Interviewer: The target is holo-[acyl-carrier-protein] synthase from Pseudomonadota: MIVGTGIDIVEIGRIESSLNRHGARFAEKILAESELEELRLCSERIQNHFIAKRFAAKEAAAKALGSGFSGGITMRQIVVVHIESGKPELKFSGAAAELCAKLNIINSHLSISDERSYAVASVILESK

The starting binder is a nanobody, numbered sequentially along its chain: QVQLVESGGGLVQVGGSLRLSCVVSGSLSDSDVIGWYRQAPGKRREMVADIIGDGLPKYAGSVKGRFTISRDNAKKTSYLQMNNVKPEDTGVYYCRLYSSYFYWGQGTQVTVSS

This is the structural model for those sequences.
């Protein structure tokens, strides 16, 4: 049973502006430690797209949960990982994981796309 | 599903040249970024070069002027031309695709000997 859907679109230029204004603190607020390690492997021109994709994915996930970033749920608790095939997946921790348990979420589905100026992410959550 | 297959690795003498290839099976668009990375034993994987389809290549400082990255979109292939190789260029070289998904190749060994 589908219990939530979320979509988010992010202008990459706004991610760039936030990084320029706030530096590493901006990325650390969005990205979990594993994602920060991946960011270090990105060239400067890829970093904005990398962060934008994560931002969109985490916003979409929070919308699909119906919570946003309330009740102790943070972006660092909604982690984008990749399986060996390269497919992105979500892992939840902390308050986000607790909400997933309360909603009996058994599967999450994530799709991410980008173009020159925008990143978009879609999340579907299934229970049962 | 996208797969990346590196080839062209092997033994090369200091000051020599070697060309690596990365073939992308599946979808590849002009906006996708192909990168080459390397990992020496006991070291972290590091970026060597990347290229966007119609864009400007970028290089790590340690290889600038010696290595050249290129991309043939018709063949869905990226090349890394390694010239004037040094012992510190020894390692496993990985191709990486930045698209909607992240993909890594399995790597090809380059060994620089004196």
């Amino acid at each position: 049973m589908i219990v939530g859907t979320g979509i988010d679109i992010v202008e990459i230029g706004r991610i760039e502006s936030s990084l320029n204004r706030h530096g590493a603190r901006f990325a650390e607020k969005i990205l979990a430690e594993s994602e920060l390690e991946e960011l270090r492997l990105c060239s400067e021109r890829i970093q904005n797209h990398f962060i934008a994709k994560r931002f969109a994915a985490k916003e979409a996930a929070a919308k699909a949960l119906g919570s946003g970033f309330s009740g102790g749920i943070t972006m660092r608790q909604i982690v984008v990982v990749h399986i060996e095939s390269g497919k992105p997946e979500l892992k939840f921790s902390g308050a986000a994981a607790e909400l997933c348990a309360k909603l009996n979420i058994i599967n999450s589905h994530l799709s991410i796309s980008d173009e020159r100026s925008y990143a978009v992410a879609s999340v579907i959550l299934e229970s049962k | 599903q996208v797969q990346l297959v590196e080839s062209g690795g092997g033994l090369v003498q200091v000051g020599g040249s070697l060309r690596l290839s990365c073939v992308v099976s599946g979808s590849l668009s002009d906006s996708d970024v192909i990168g080459w990375y390397r990992q020496a034993p006991g070291k972290r994987r590091e970026m060597v070069a990347d290229i966007i389809g119609d864009g400007l290549p970028k290089y790590a400082g340690s290889v600038k002027g010696r290595f050249t990255i290129s991309r043939d979109n018709a063949k869905k292939t990226s090349y890394l031309q390694m010239n004037n190789v040094k012992p510190e260029d020894t390692g496993v070289y990985y191709c990486r695709l930045y698209s909607s998904y992240f993909y890594w190749g399995q790597g090809t060994q380059v060994t620089v000997s004196s």

What does the site look like?

Designer: On the target, a loop carrying Ser43, Arg45 and Ile46 connects helices bearing Leu41 and Phe50. Nearby lie Gly86, Lys87, Pro88, Asp114 and Arg116. All structures and binding outcomes here are computed predictions, not measurements. The starting nanobody, our first incumbent, has no reliable pose.

Interviewer: Do the binder mutations K58E and S99D make it less effective in the predictions?

Designer: No, about equally effective, so the incumbent stays. With or without these acids in CDR2 and CDR3, there is no dependable pose to interpret.

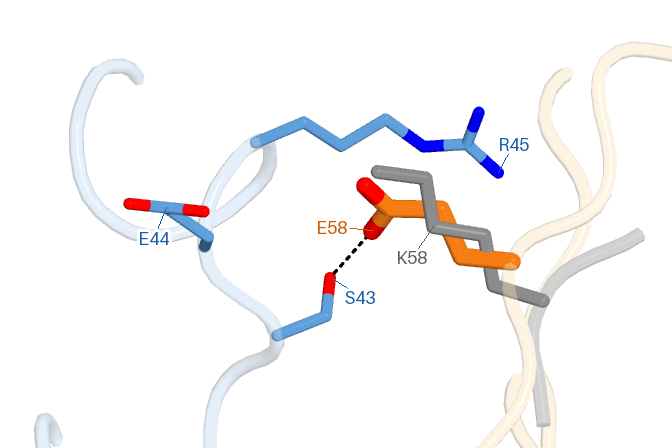
K58E near target Ser43, Glu44 and Arg45, with the old side chain gray, the new orange and the target blue. These views use one predicted model apiece and draw its polar contacts as dashes; the discussion ignores those that don't recur across predictions.

Interviewer: Does Y98F sacrifice predicted binding strength?

Designer: No, it improves greatly, and this candidate becomes the incumbent. A credible pose emerges, with Phe98 in CDR3 against target Cys42, Ser43 and Ile46. Only a hydroxyl is removed, which suggests this largely nonpolar patch accommodates a bare ring more readily.

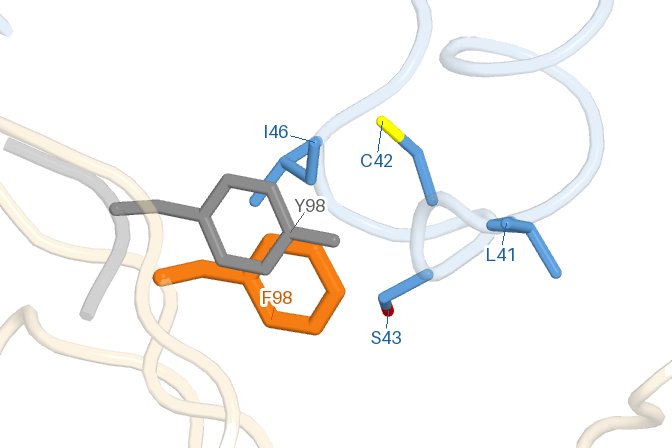
Y98F with target Leu41, Cys42, Ser43 and Ile46.

Interviewer: Is the candidate with F98Y and Y101G a stronger predicted binder?

Designer: No, far weaker, with no reliable pose. It restores the hydroxyl and removes the Tyr101 ring that lies on target Gly86, Lys87 and Pro88. The reversion alone could explain this, so glycine's share is unclear.

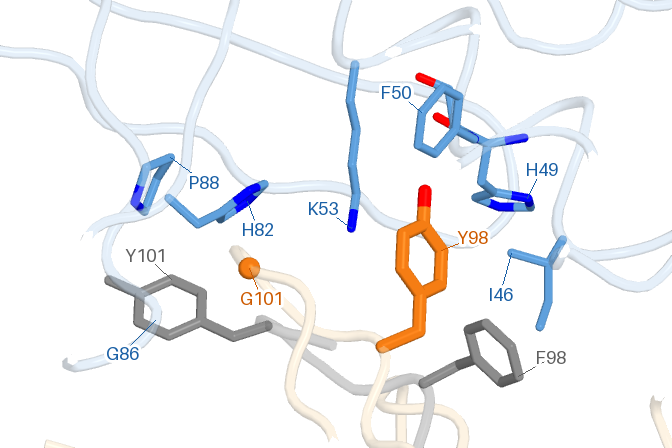
F98Y and Y101G with target Ile46, Phe50, Gly86 and Pro88.

Interviewer: If the incumbent acquires L56E and Y101W, which way does predicted binding move?

Designer: Sharply downward, and the pose becomes uncertain. Leu56 in CDR2 makes a backbone hydrogen bond to target Arg45, which glutamate could in principle keep. Tryptophan may be too bulky for Tyr101's place, but either mutation could be responsible.

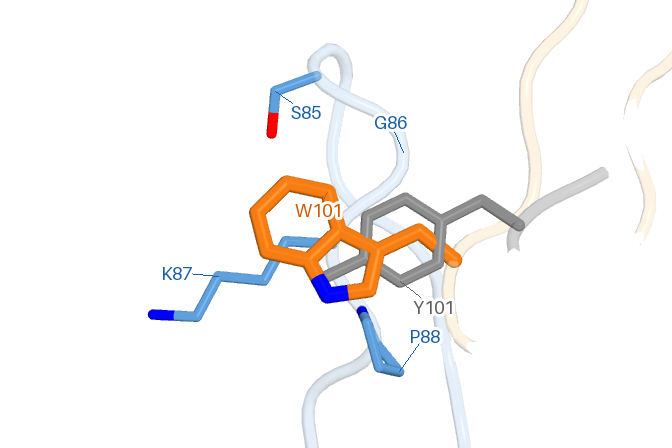
Y101W beside target Gly86, Lys87 and Pro88.

Interviewer: Do L56Y and Y101V render the modelled binder less effective?

Designer: Yes, much less, leaving no trustworthy pose. Valine lacks tyrosine's flat face for covering target Pro88, while a ring at binder position 56 might disturb the backbone bond. The effects cannot be separated.

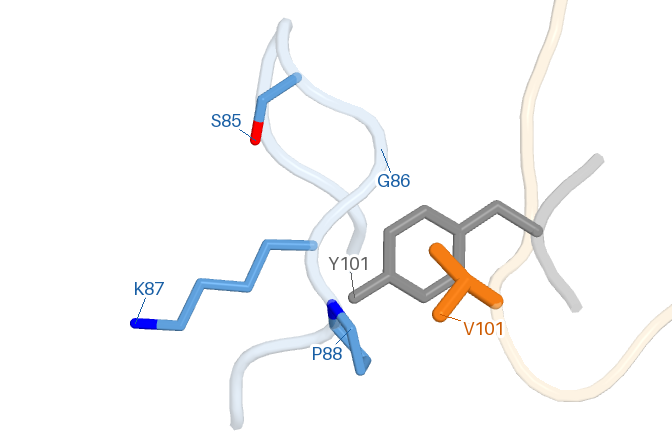
Y101V beside target Gly86, Lys87 and Pro88.

Interviewer: Do L56R and S99M sacrifice predicted strength?

Designer: Yes, heavily, and no convincing pose remains. Binder Ser99 only grazes target Lys53, so methionine may lack room. Arginine at 56 could also repel target Arg45.

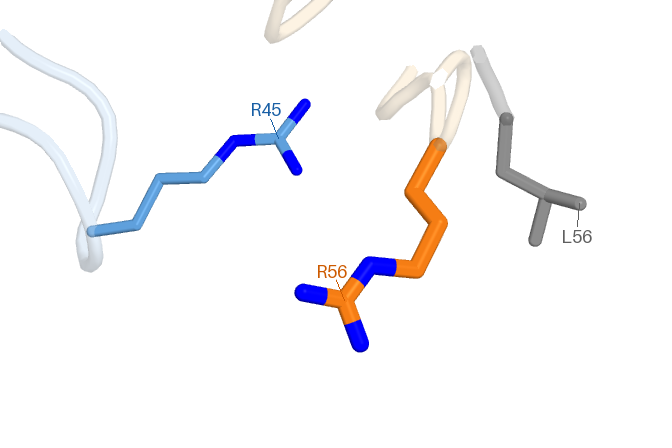
L56R near target Arg45.

Interviewer: Is the candidate with D50E and K58D expected to bind more strongly?

Designer: No, far more weakly, without a settled pose. Asp50 in CDR2 hydrogen-bonds to target Ser43 and forms a salt bridge with target Arg45; glutamate may overreach. Binder Lys58 rests against that arginine despite their like charges, so an acid looks attractive there, but this combination does not deliver.

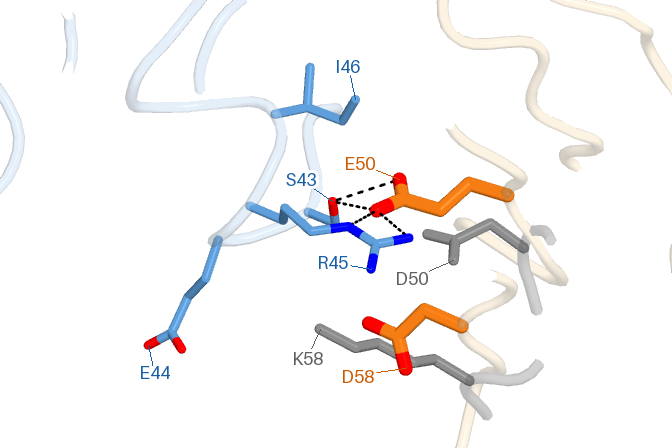
D50E and K58D with target Ser43 and Arg45.

Interviewer: Where would I51K and R96P take predicted binding?

Designer: Steeply down, with the pose lost. Ile51 in CDR2 merely brushes target Arg45, but Arg96 in CDR3 hydrogen-bonds to the backbone of target Leu41. Proline cannot donate that bond, and either mutation might strain the nanobody's fold.

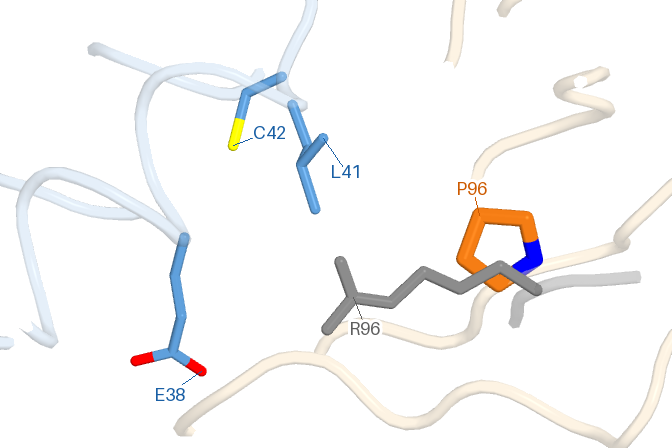
R96P with target Glu38, Leu41 and Cys42.

Interviewer: Does D50A make the binder less effective in the model?

Designer: Yes, far less, and no clear pose survives. Alanine can neither hydrogen-bond to target Ser43 nor pair with target Arg45. This single mutation shows that Asp50 matters, probably as a polar anchor.

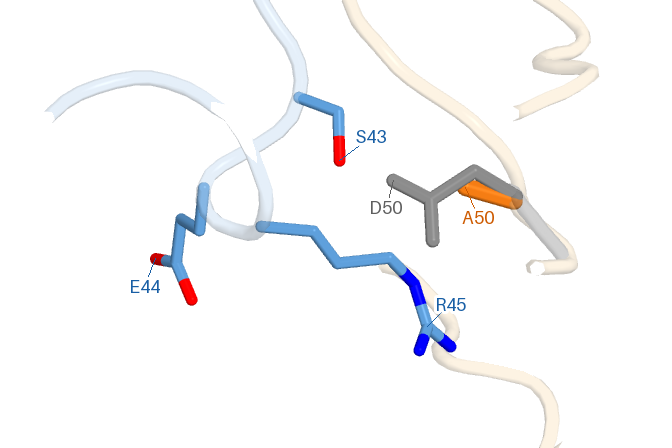
D50A overlaid on the incumbent's pose, with target Ser43, Glu44 and Arg45.

Interviewer: Does P57R cost predicted strength?

Designer: Yes, a great deal, along with any reliable pose. Binder Pro57 hardly touches target Arg45, so contacts explain little. Proline may hold CDR2 in shape, or the new charge may repel that arginine.

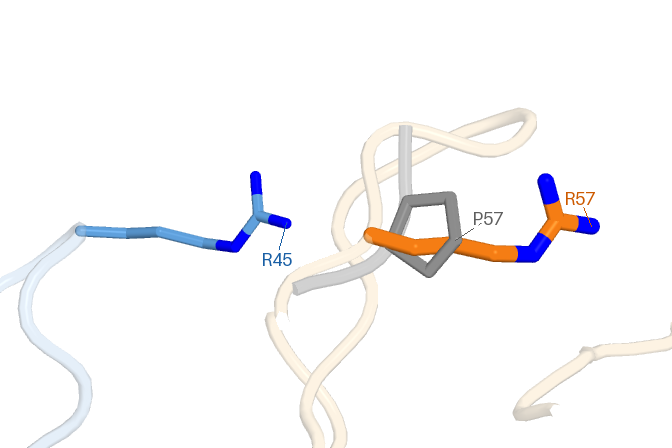
P57R overlaid on the incumbent's pose, near target Arg45.

Interviewer: Is the candidate with Y101N and Y103V a stronger predicted binder?

Designer: No, much weaker, and it cannot be placed with confidence. CDR3 loses the ring over target Gly86 through Pro88 and another that skims target Ser85. Tyr101 makes more contact, so it is the likelier loss.

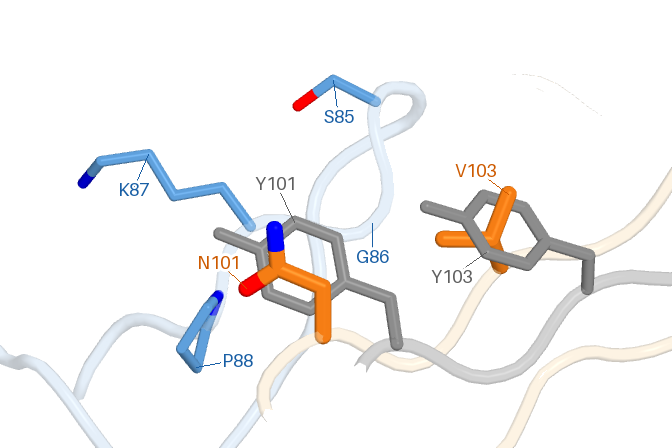
Y101N and Y103V with target Ser85, Gly86, Lys87 and Pro88.

Interviewer: With D50Q and F102R, which direction does modelled binding move?

Designer: Far downward, with no dependable pose. Glutamine lacks Asp50's charge for pairing with target Arg45, and arginine replaces a CDR3 ring nestled against target Cys42, Ile46 and Phe50. Losing Asp50 may be enough by itself.

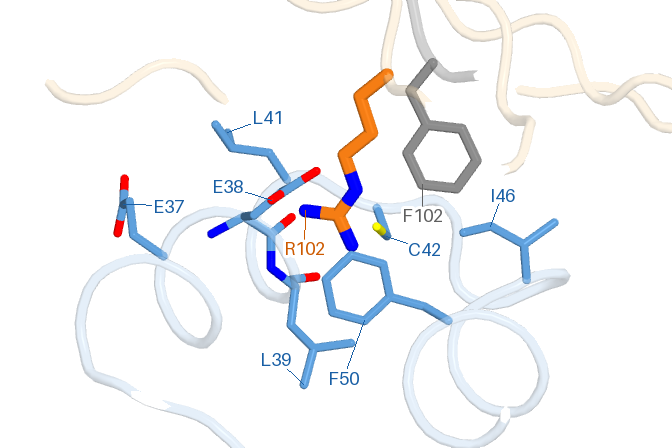
F102R overlaid on the incumbent's pose, with target Cys42, Ile46 and Phe50.

Interviewer: Do I52A and F102D render the binder less effective in the predictions?

Designer: No, more effective, and this becomes the incumbent. The pose shifts. Alanine in CDR2 only grazes target Arg45, where isoleucine presses against it. Asp102 gives up the ring's hydrophobic contacts and rests on target His82, close to the like-charged target Glu38.

Interviewer: What else changes?

Designer: Binder Phe98 leaves target Cys42 and gains His49 and Phe50, while binder Val33 meets target Ile46. Binder Tyr37 loses its bond to the target's Ser43 backbone, and binder Lys58 leaves target Arg45. The new fit plausibly outweighs the losses, though neither mutation can be credited alone.

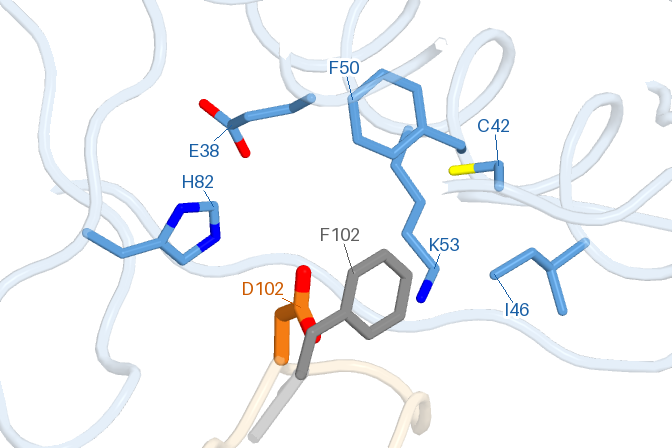
F102D with target Glu38, Ile46, Phe50 and His82.

Interviewer: Do F98D and D102Y sacrifice predicted strength?

Designer: Yes, severely. Phe98 contacts target Ile46, His49, Phe50 and Lys53, whereas aspartate keeps only Ile46. Tyr102 reaches target Phe50 and hydrogen-bonds to Lys53, but binder Ser100 loses its bond to target Asp114. A ring at 102 apparently cannot make up for one at 98.

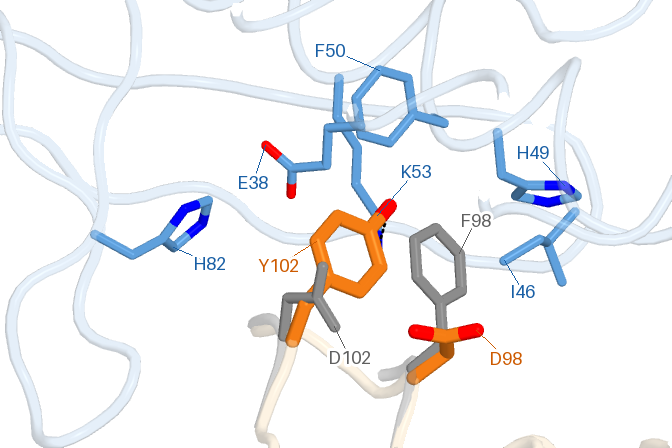
F98D and D102Y with target Ile46, His49, Phe50 and Lys53.

Interviewer: Is the candidate with S31D and D54R a stronger predicted binder?

Designer: Yes, stronger, and both mutations carry forward. Ser31 in CDR1 has no consistent target contact, while aspartate forms a salt bridge with target Arg116. Position 54 in CDR2 just brushes target Arg45 either way. The bridge is the likelier cause, though it is not tested alone.

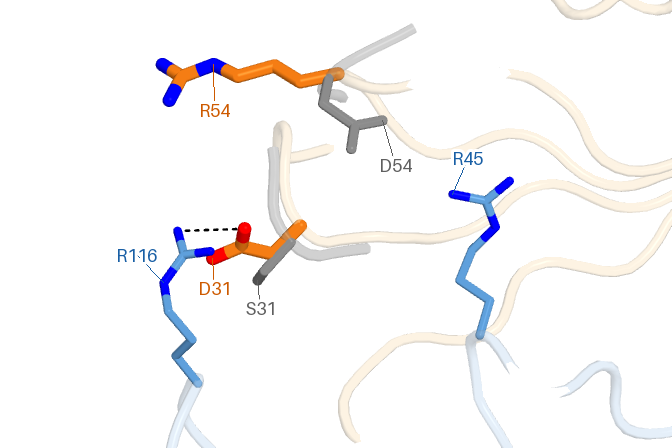
S31D and D54R with target Arg45 and Arg116.

Interviewer: If the incumbent acquires R96N and D102N, where does predicted binding go?

Designer: Well down. Asn96, being shorter, loses arginine's bond to the target's Leu41 backbone. Asn102 removes the like-charge pairing with target Glu38 but only skims His82 and Gly86. Binder Arg44, Arg45 and Ser100 lose their polar links to target Glu37, Arg40 and Asp114, respectively. New packing on target Ser43 and Arg45 apparently cannot compensate.

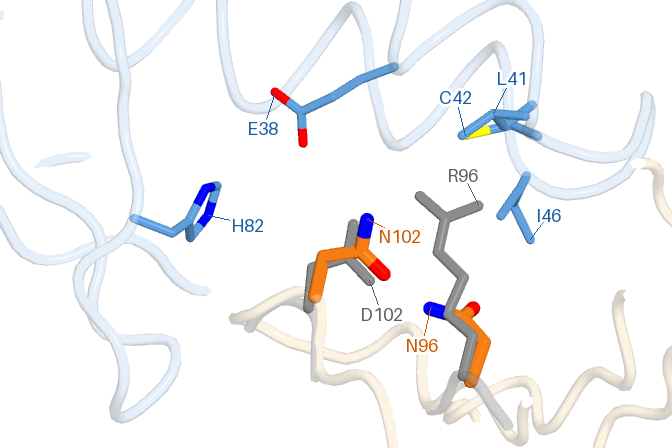
R96N and D102N with target Glu38, Leu41 and His82.

Interviewer: Do D50Q and D102T make the modelled binder less effective?

Designer: Yes, much less, with no credible pose. Threonine removes the charge near target Glu38, but glutamine forfeits the salt bridge to target Arg45. That fits the other Asp50 replacements, although threonine may contribute.

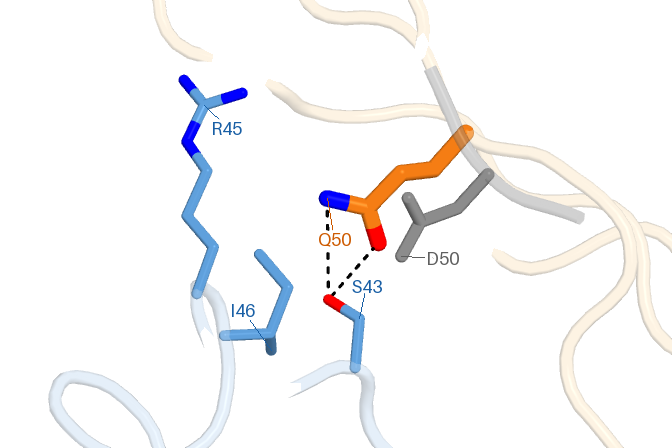
D50Q with target Ser43, Arg45 and Ile46.

Interviewer: Which design comes out best overall?

Designer: The one carrying S31D, I52A, D54R, Y98F and F102D. It is predicted to bind far better than the start, with moderate confidence in its interface: QVQLVESGGGLVQVGGSLRLSCVVSGSLSDDDVIGWYRQAPGKRREMVADIAGRGLPKYAGSVKGRFTISRDNAKKTSYLQMNNVKPEDTGVYYCRLFSSYDYWGQGTQVTVSS

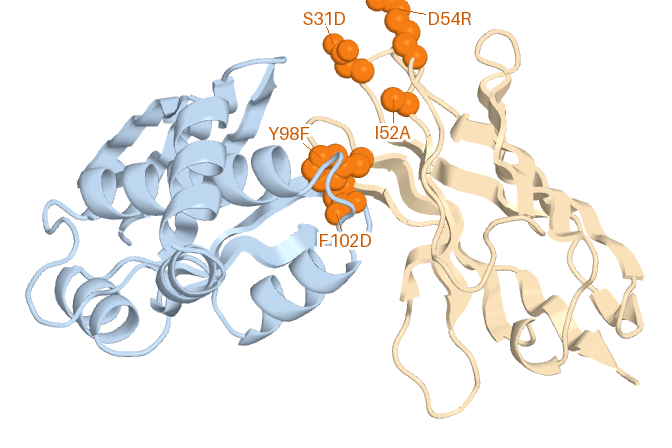
The final complex, with the target pale blue, the binder pale orange and the mutated side chains as orange spheres.

Interviewer: What does this target want from a binder?

Designer: The predictions favor phenylalanine at binder position 98, against target Ile46, His49 and Phe50, and aspartate at 50, engaging target Ser43 and Arg45. Single mutations support both, as they do proline at 57.

Paired mutations suggest a long hydrogen-bond donor, arginine, at 96 for the target's Leu41 backbone, tyrosine at 101 over target Lys87 and Pro88, and an acid at 31 for target Arg116. In the model, framework Tyr37, Arg45 and Trp104 also surround target Leu41, while binder Arg44 pairs with target Glu37 and binder Ser100 bonds to target Asp114.

The predictions argue against a hydroxyl or charge at 98, lengthening or neutralizing Asp50, and, less certainly, replacing Leu56. They also caution against removing like-charge pairs on sight: Asp102 sits near target Glu38, yet every candidate replacing it fares much worse, albeit always with a second mutation.